A glutamate on one of the target's strands, with two tyrosines nearby, lies at the heart of the surface this nanobody covers. The target is an EssD-like domain-containing protein from Rotaria sp. Silwood2, annotated as a type VII secretion system protein. All structures and binding effects here are predicted by computation, not measured in a laboratory.

Target sequence: MGLSGTVNGKEINKNLFYENANKLEVCHINNDAMGSIKEIYTEPNSKRVQYIYAVIHRRHLDTGSEVSKKCRKILKESYNYVEGDACGHIIARRLGGTGNDIKNLFPQNSQVNNTTYKSMEARVYNHVKSGTGCYTEMHVRLDYDDSNNHSTIEKRPYRIIYLIVFKDAHGQTIRIEADCEENPKSSPTDKLATENVVVLSVSEP

Starting nanobody: EVQLVESGGGLVQAGGSLRLSCVASGITIDGSTMAWYRQPPGNERDWVATIGVLKTEYADSVKGRFTVSRDNAKNTLYLQMNSLEPEDTATYYCWDDNHRIWGQGTLVTVSS

Computed backbone of the complex, before any changes:
């Protein structure tokens, strides 16, 4: 269980992934103003980030920025940060993700799921670097648990889901990958979930 | 050669309609963040609309009158312009932000 379904990387038929998007505000980002990030979808009231869409080209590789001191403070004070969390990038620094805008950052459990994210980052990086004009389209969904926070909105995602479309220089889809990063609030020994990966199944056209 | 080519511009009376086309070659527009801009005579290029992966946004001045759509099978972006006003007179440009390519523009003239 987790997210499962047919997603065509060339179609708008990503309904399972984007099930709440029509209720959201979108910020369209032009001219690489936030590096590889092209669209950010936020809730109207809380301004929580629900989705990020990025397009990673070779010019974006290794152009991201470290988390700024201002953003570290905001995460620690306003994002349900727990002791021991890192300040994590949603779109990786190596993939052109900024650390200077809170909308690309989240409180990240520093003890789990780093291997999954690093593997995904490397596959994207290597694809974009190895082929002239090759690029990726990265769809990111952040999931939140609202069941426990009656007086405040939860801004720490408990998991992040990635849907990644690998493209050649002409925009033809080569493959589609899905990955999930769990982000529990506790150490692995306290609240480790047994289900660590959600995979979307897609048919190639 | 990678390019975007706009067409469909022309002279139209106020209150009329036009549909602009932007045909891409050498790349696919599927999944691209794309936009329409316009440049009124003697002025800077102004944003008109952006079509993203899920949502399209419009400048306040065109909201309700203009509609952006795309046809991936034809590799074409459209701008349907209704209830045209003389203030809509401009050269209209297609922009593909993923590939960072401008079209050459198509002139729209709205007469009173």
């Amino acid at each position: 269980m987790g997210l499962s379904g047919t997603v065509n990387g060339k179609e708008i038929n990503k309904n399972l992934f984007y099930e709440n998007a029509n209720k959201l505000e979108v910020c369209h980002i032009n001219n690489d103003a936030m590096g590889s990030i092209k669209e950010i979808y936020t809730e109207p009231n809380s301004k929580r980030v629900q989705y990020i869409y990025a397009v990673i080209h070779r010019r974006h590789l290794d152009t991201g920025s470290e988390v700024s001191k201002k953003c570290r403070k905001i995460l620690k004070e306003s994002y349900n940060y727990v002791e021991g969390d890192a300040c994590g990038h949603i779109i990786a620094r190596r993939l052109g993700g900024t650390g200077n805008d809170i909308k690309n950052l989240f409180p990240q459990n520093s003890q789990v799921n780093n291997t999954t994210y690093k593997s995904m980052e490397a596959r994207v990086y290597n694809h974009v670097k190895s082929g002239t004009g090759c690029y990726t389209e990265m769809h990111v969904r952040l999931d939140y648990d609202d069941s426990n926070n009656h007086s405040t909105i939860e801004k720490r995602p408990y998991r992040i889901i990635y849907l990644i479309v690998f493209k050649d220089a002409h925009g033809q889809t080569i493959r589609i990958e899905a990955d999930c990063e769990e982000n529990p609030k506790s150490s692995p020994t306290d609240k480790l979930a047994t289900e660590n990966v959600v995979v979307l199944s897609v048919s190639e056209p | 050669e990678v390019q975007l080519v706009e067409s469909g511009g022309g002279l139209v009376q106020a209150g009329g309609s036009l549909r602009l086309s932007c045909v891409a070659s050498g790349i696919t527009i599927d999944g691209s963040t794309m936009a329409w801009y316009r440049q009124p005579p003697g002025n800077e290029r102004d944003w008109v609309a952006t079509i993203g992966v899920l949502k399209t946004e419009y400048a306040d001045s065109v909201k309700g009158r203009f509609t952006v759509s795309r046809d991936n099978a034809k590799n074409t972006l459209y701008l349907q312009m209704n209830s045209l006003e003389p203030e809509d007179t401009a050269t209209y440009y297609c922009w593909d932000d993923n590939h960072r390519i401008w079209g050459q523009g198509t002139l729209v003239t709205v007469s009173s």

Residues are numbered sequentially along each chain, not by an antibody scheme. The glutamate is the target's Glu39, and the tyrosines are its Tyr41 and Tyr53. Edits always refer to the binder. Each mutant is built on and compared with the baseline, the best design so far.

## Mutant 1: G31F/D97Y

In silico, G31F/D97Y loses a great deal of affinity relative to the starting design. The binder's Gly31, in CDR1, makes a backbone hydrogen bond to target Tyr53. Its Asp97, in CDR3, forms a salt bridge with target Lys38 and contacts target Asn30 and Asn31. With both made aromatic, no reliable pose emerges, and either edit could be responsible.

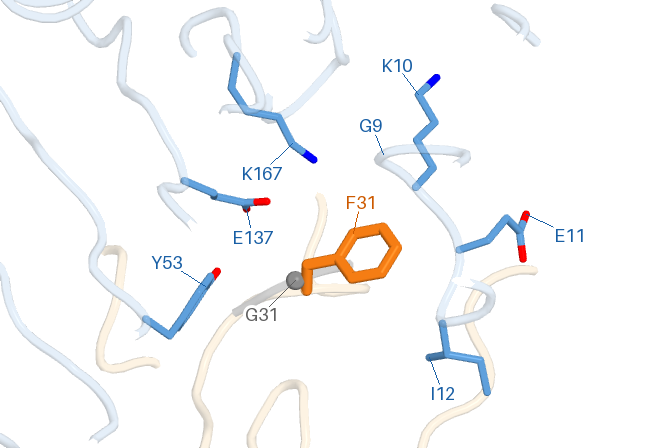
G31F laid onto the earlier pose near target Tyr53, Glu137 and Lys167, with the old side chain gray, the new one orange and target residues blue. Each close-up shows one of several predicted models, with close polar atoms joined by dashes; the description keeps to bonds found in a majority of the models.

## Mutant 2: G52F/D97Y

Relative to the baseline, G52F/D97Y is predicted to bind worse. In CDR2, Phe52 packs against target Val26 and Glu39, where glycine made little contact. The binder's Tyr97 rests on target His28 but gives up the salt bridge. The pose shifts, and CDR1 gains a salt bridge to target Lys167 while losing its backbone bonds to target His170.

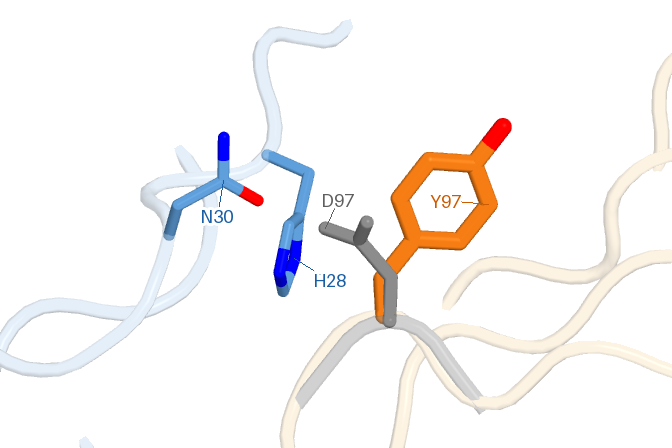
D97Y beside target His28 and Asn30, with the old binder laid onto the new pose.

## Mutant 3: G52L

In the G52L variant, the binder's modelled hold on the target is stronger. Leucine packs against target Val26, His28 and Glu39, apparently filling space that glycine leaves empty. The binder's Asn98 also gains hydrogen bonds to target Tyr53 and Glu137. G52L enters the baseline.

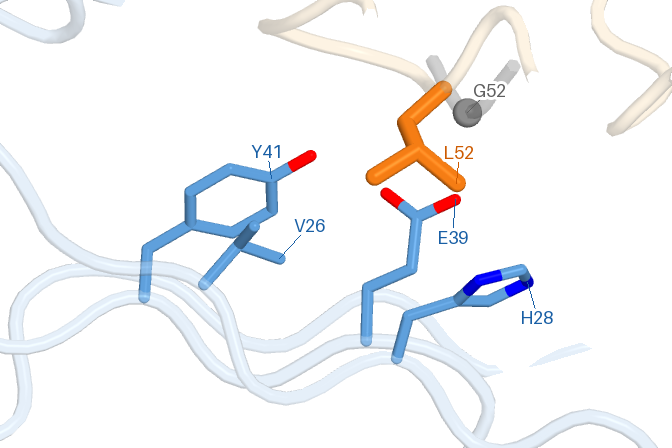
G52L among target Val26, His28, Glu39 and Tyr41.

## Mutant 4: G31L

Computed affinity after G31L stands far below that of the baseline. The binder can no longer be placed with confidence. Its Gly31 bonds to target Tyr53 through the backbone, and since phenylalanine here also accompanied a lost pose, the loop may lack room for a large side chain or need glycine's flexibility.

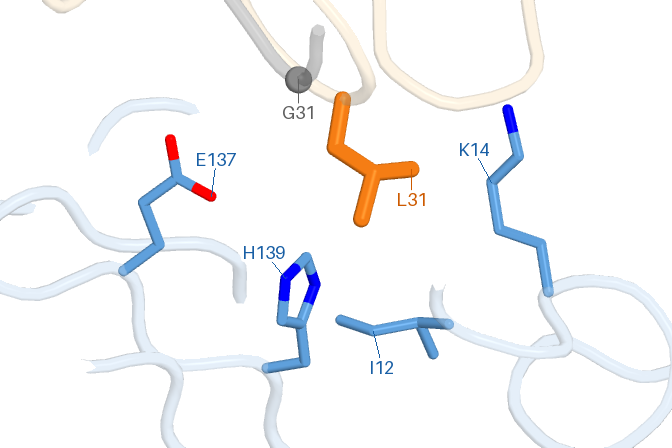
G31L near target Ile12, Lys14, Glu137 and His139.

## Mutant 5: L52V

In silico, the L52V variant's affinity declines sharply, and no dependable pose remains. Valine is hydrophobic too, but shorter and branched next to the backbone. It may fit poorly where leucine reaches target Val26, His28 and Glu39. Reach alone cannot explain this, because glycine supports a pose.

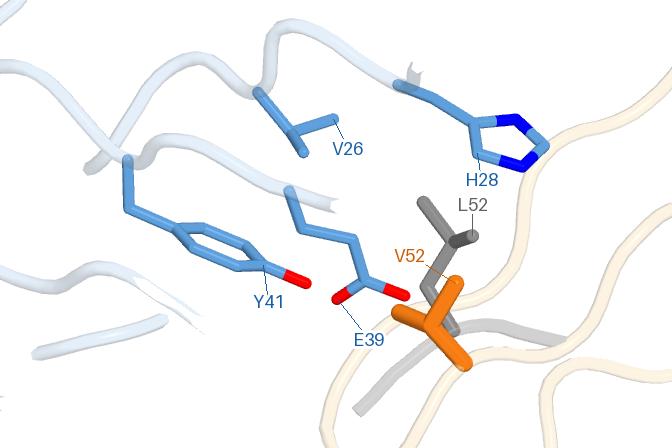
L52V laid onto the earlier pose, with target Val26, His28, Glu39 and Tyr41.

## Mutant 6: L54F/D97R

Relative to the baseline, L54F/D97R is expected to bind much worse. The binder's Leu54, in CDR2, nestles among target Tyr18, Ala21, Tyr41 and Tyr51. A ring might crowd that space, while arginine at binder position 97 would bring positive charge toward target Lys38. Without a trustworthy pose, neither explanation can be singled out.

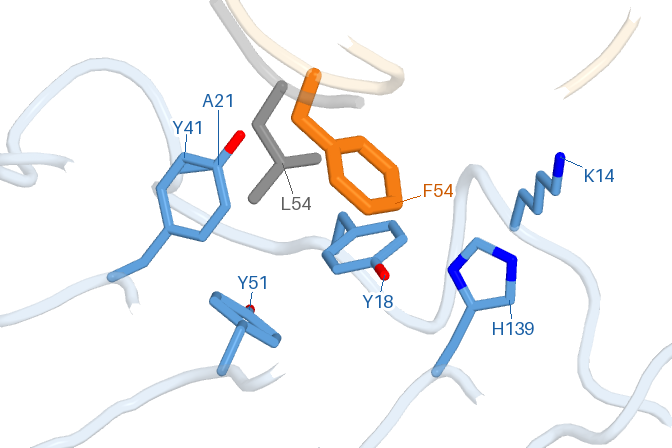
L54F laid onto the earlier pose among target Tyr18, Ala21, Tyr41 and Tyr51.

## Mutant 7: V53N

In the V53N variant, the predicted hold is far weaker, with no convincing pose. The binder's Val53 packs against target Tyr18, Glu39, Tyr53 and His139, and its backbone bonds to that glutamate. Burying a polar amide among these rings probably costs more in lost hydration than it returns.

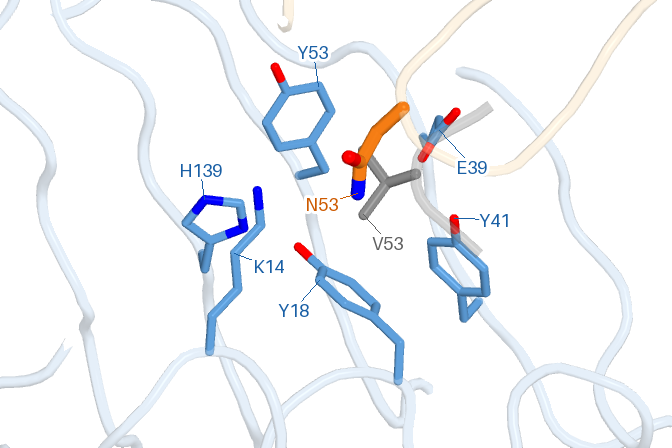
V53N near target Tyr18, Glu39, Tyr53 and His139.

## Mutant 8: T33D

Modelled affinity after T33D falls far below the baseline's, and the pose becomes uncertain. The binder's Thr33, in CDR1, hydrogen-bonds to target Glu39. Aspartate replaces that hydroxyl with a second negative charge, so repulsion is a likely cause.

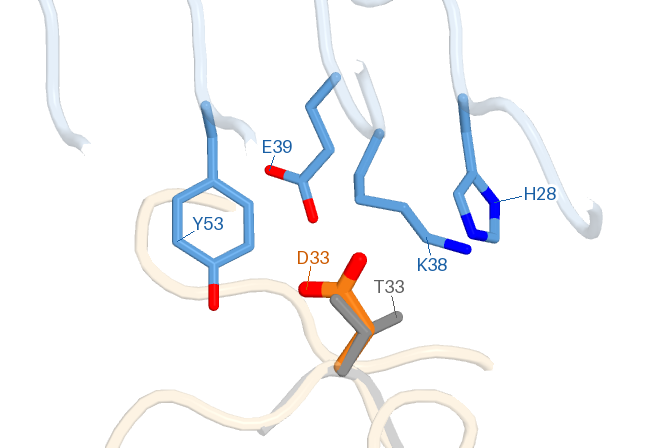
T33D laid onto the earlier pose near target His28, Lys38, Glu39 and Tyr53.

## Mutant 9: T28F/E57V

In silico, T28F/E57V improves on the baseline's affinity. In CDR1, Phe28 keeps threonine's backbone bond to target His170 and its packing on Gly171, and trades a hydrogen bond to target Gln172 for packing against it. The binder's position 57 only grazes the target as either glutamate or valine. The ring's broader surface may help, but the edits are not tested separately. Both join the baseline.

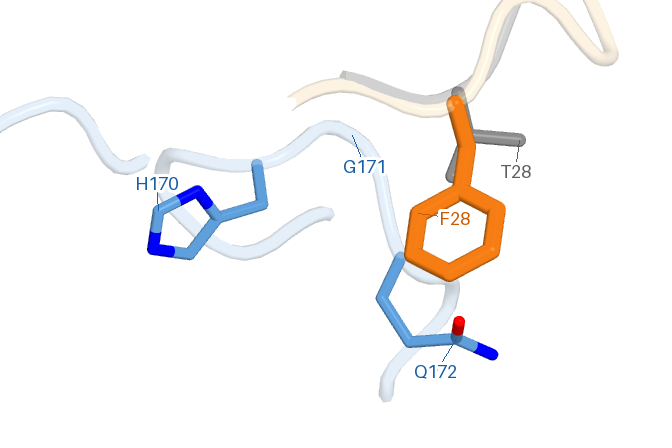
T28F beside target His170, Gly171 and Gln172.

## Mutant 10: D30G/L52M

Relative to the baseline, D30G/L52M is predicted to bind far worse. The binder's Asp30 makes a backbone bond to target Lys167, and its Leu52 now packs on target Val26, Ile29 and Glu39. Glycine could loosen CDR1, and flexible methionine could fit less snugly, but there is no reliable pose to distinguish these possibilities.

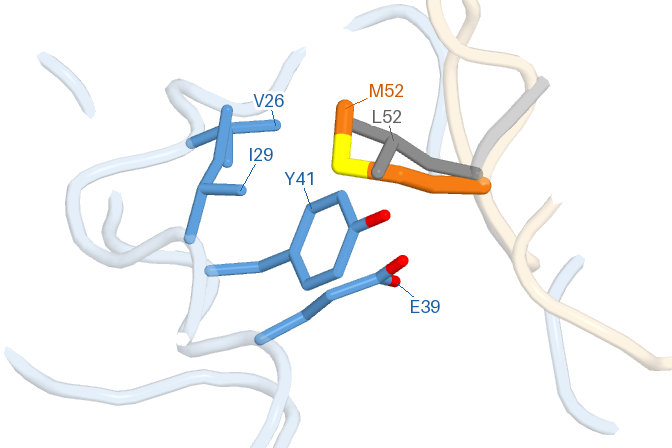
L52M near target Val26, Ile29, Glu39 and Tyr41.

## Mutant 11: S32R/L54F

In the S32R/L54F variant, the computed hold is much weaker, and the binder finds no clear placement. Its Ser32 only brushes target Glu137, and the chance of a salt bridge from arginine does not save the pair. Phe54 has now appeared twice with a lost pose, which suggests crowding among the target's tyrosines without proving it.

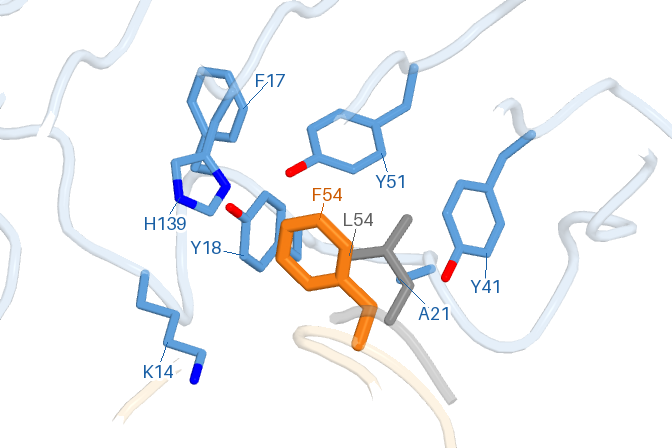
L54F laid onto the earlier pose, surrounded by target Phe17, Tyr18, Ala21, Tyr41 and Tyr51.

## Mutant 12: S32Q/D97E

Predicted affinity after S32Q/D97E stands far below that of the baseline. The binder's Gln32 gains a hydrogen bond to target Glu137, and its Glu97 exchanges the salt bridge with target Lys38 for a hydrogen bond to target His28. The binder's Asp30 loses its bond to target Lys167. These modest changes do not readily explain so large a drop.

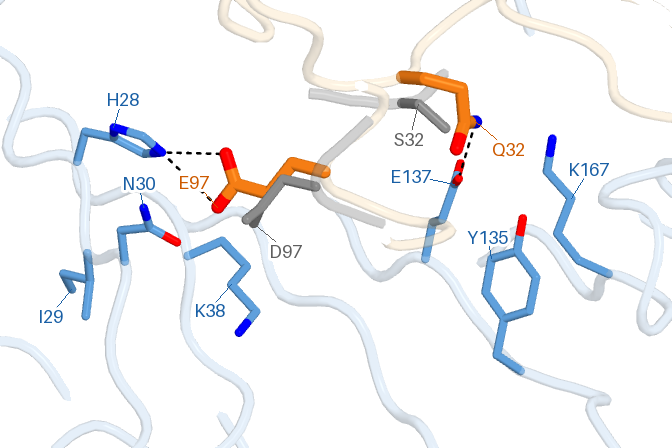
S32Q/D97E with target His28, Lys38, Glu137 and Lys167.

## Mutant 13: L54N

In silico, the L54N variant's affinity drops steeply. Asparagine still touches target Tyr18 and Ala21 and adds a hydrogen bond to the backbone of Tyr18. However, leucine's packing on target Tyr41 and Tyr51 disappears, along with the backbone bond to Tyr41. Losing this grip on Tyr41 plausibly outweighs the new bond.

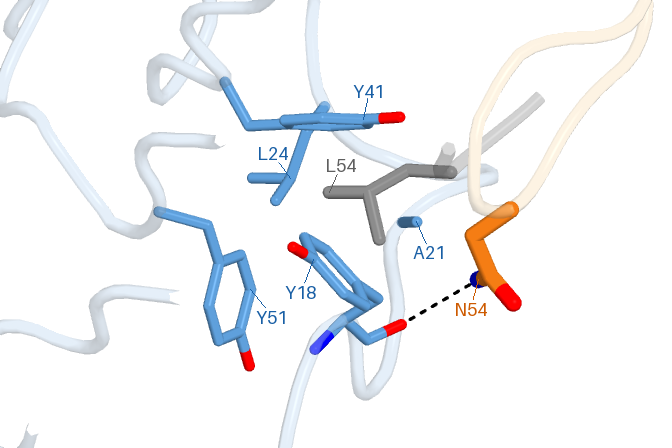
L54N among target Tyr18, Ala21, Tyr41 and Tyr51.

## Mutant 14: L52K/K55H

Relative to the baseline, L52K/K55H is expected to bind far worse, and no credible pose is found. Lysine at binder position 52 puts a charge where leucine packs on target Val26 and Ile29. Histidine may be too short to replace the binder's Lys55, which bonds to the backbone of target Leu24 and lies against target Tyr41. Either could unsettle CDR2.

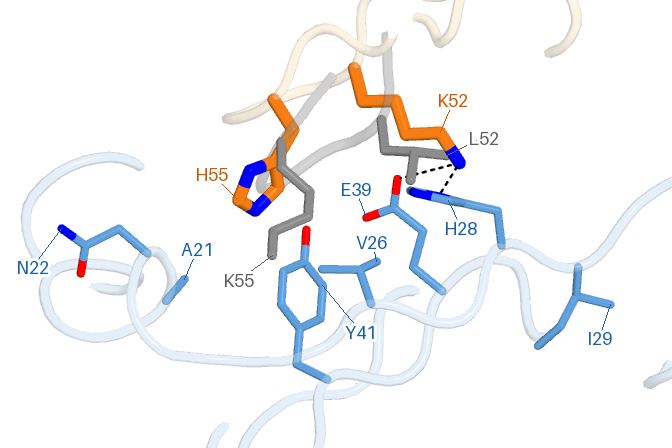
L52K/K55H near target Val26, Ile29, Glu39 and Tyr41.

## Mutant 15: D97S

In the D97S variant, the modelled hold is weaker. Serine still reaches target Lys38, but through a neutral hydrogen bond in place of aspartate's salt bridge. Little else changes, so the negative charge appears useful here.

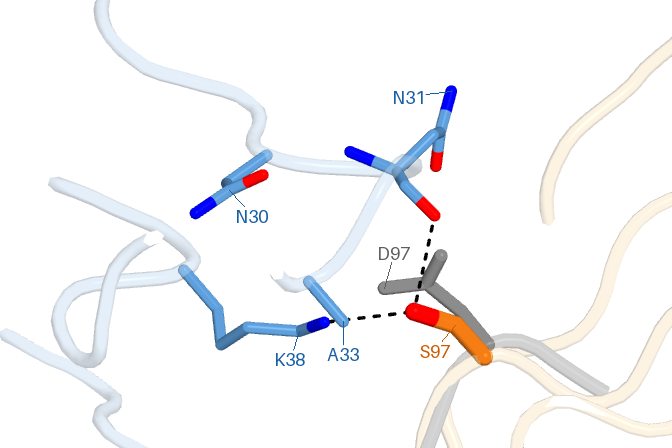
D97S near target Asn30, Asn31 and Lys38.

## Mutant 16: L54T/D97E

Computed affinity after L54T/D97E stands far above that of the baseline. The binder's Thr54 gives up target Tyr51 but keeps the packing on target Tyr18, Ala21 and Tyr41. Unlike asparagine, it preserves the backbone bond to Tyr41 and adds another hydrogen bond to that residue. The binder's Glu97 leaves target Lys38 to bond with target His28 and pack on Asn30. Its Arg100 regains a salt bridge with target Asp32, while its Thr33 loses the bond to target Glu39.

D97E also occurs in the much poorer mutant 12, so its partner edit evidently matters, though neither edit here is tested alone. Both are kept.

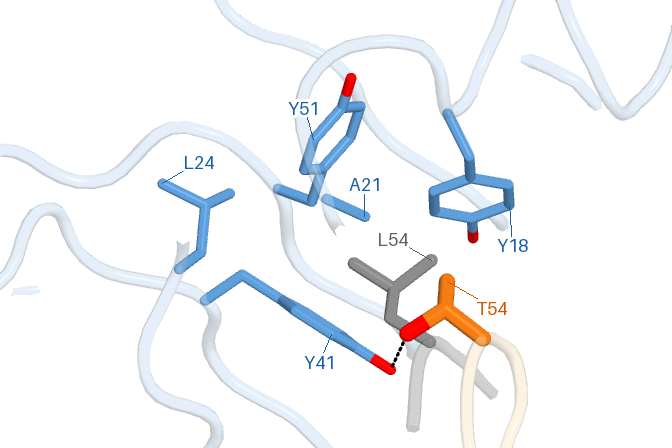
L54T among target Tyr18, Ala21, Leu24, Tyr41 and Tyr51.

## What the target wants

The best design is mutant 16, which carries T28F/G52L/L54T/E57V/D97E. It has a confidently modelled interface and is predicted to bind far better than the starting nanobody.

Final sequence: EVQLVESGGGLVQAGGSLRLSCVASGIFIDGSTMAWYRQPPGNERDWVATILVTKTVYADSVKGRFTVSRDNAKNTLYLQMNSLEPEDTATYYCWDENHRIWGQGTLVTVSS

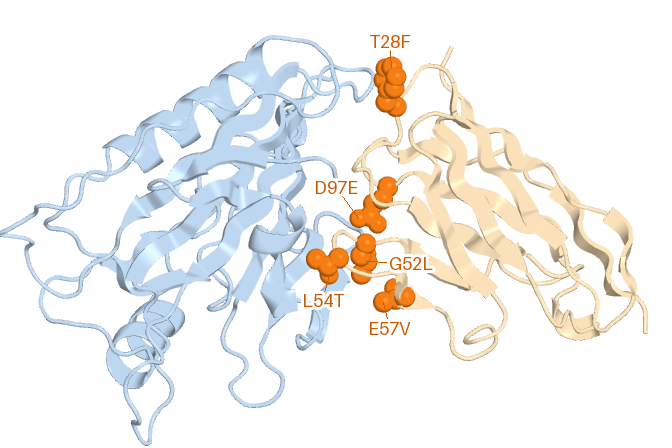
The final complex, with the target pale blue, the binder pale orange and side chains that differ from the start as orange spheres.

The predictions favor a closely fitted CDR2. They prefer leucine at binder position 52, against target Val26, His28 and Glu39, and nonpolar valine at 53, among the target's aromatic rings. Binder position 54 does best with a compact residue that keeps hold of target Tyr41, namely threonine when paired with Glu97. The binder's Lys55 supplies a bond to the backbone of target Leu24.

In CDR1, the favored design keeps backbone bonds to target His170 and Lys167, with phenylalanine at 28, glycine at 31 and serine at 32. In CDR3, it has an acidic residue at 97, while Asn98, His99 and Arg100 make polar contacts with target Glu137, Tyr135 and Asp32, respectively.

The predictions most clearly disfavor leucine at binder position 31, aspartate at 33, valine at 52 and asparagine at 53 or 54, with a smaller penalty for serine at 97. Larger residues at 32, phenylalanine at 54, methionine or lysine at 52 and tyrosine or arginine at 97 are also suspect, though they appear only in paired edits.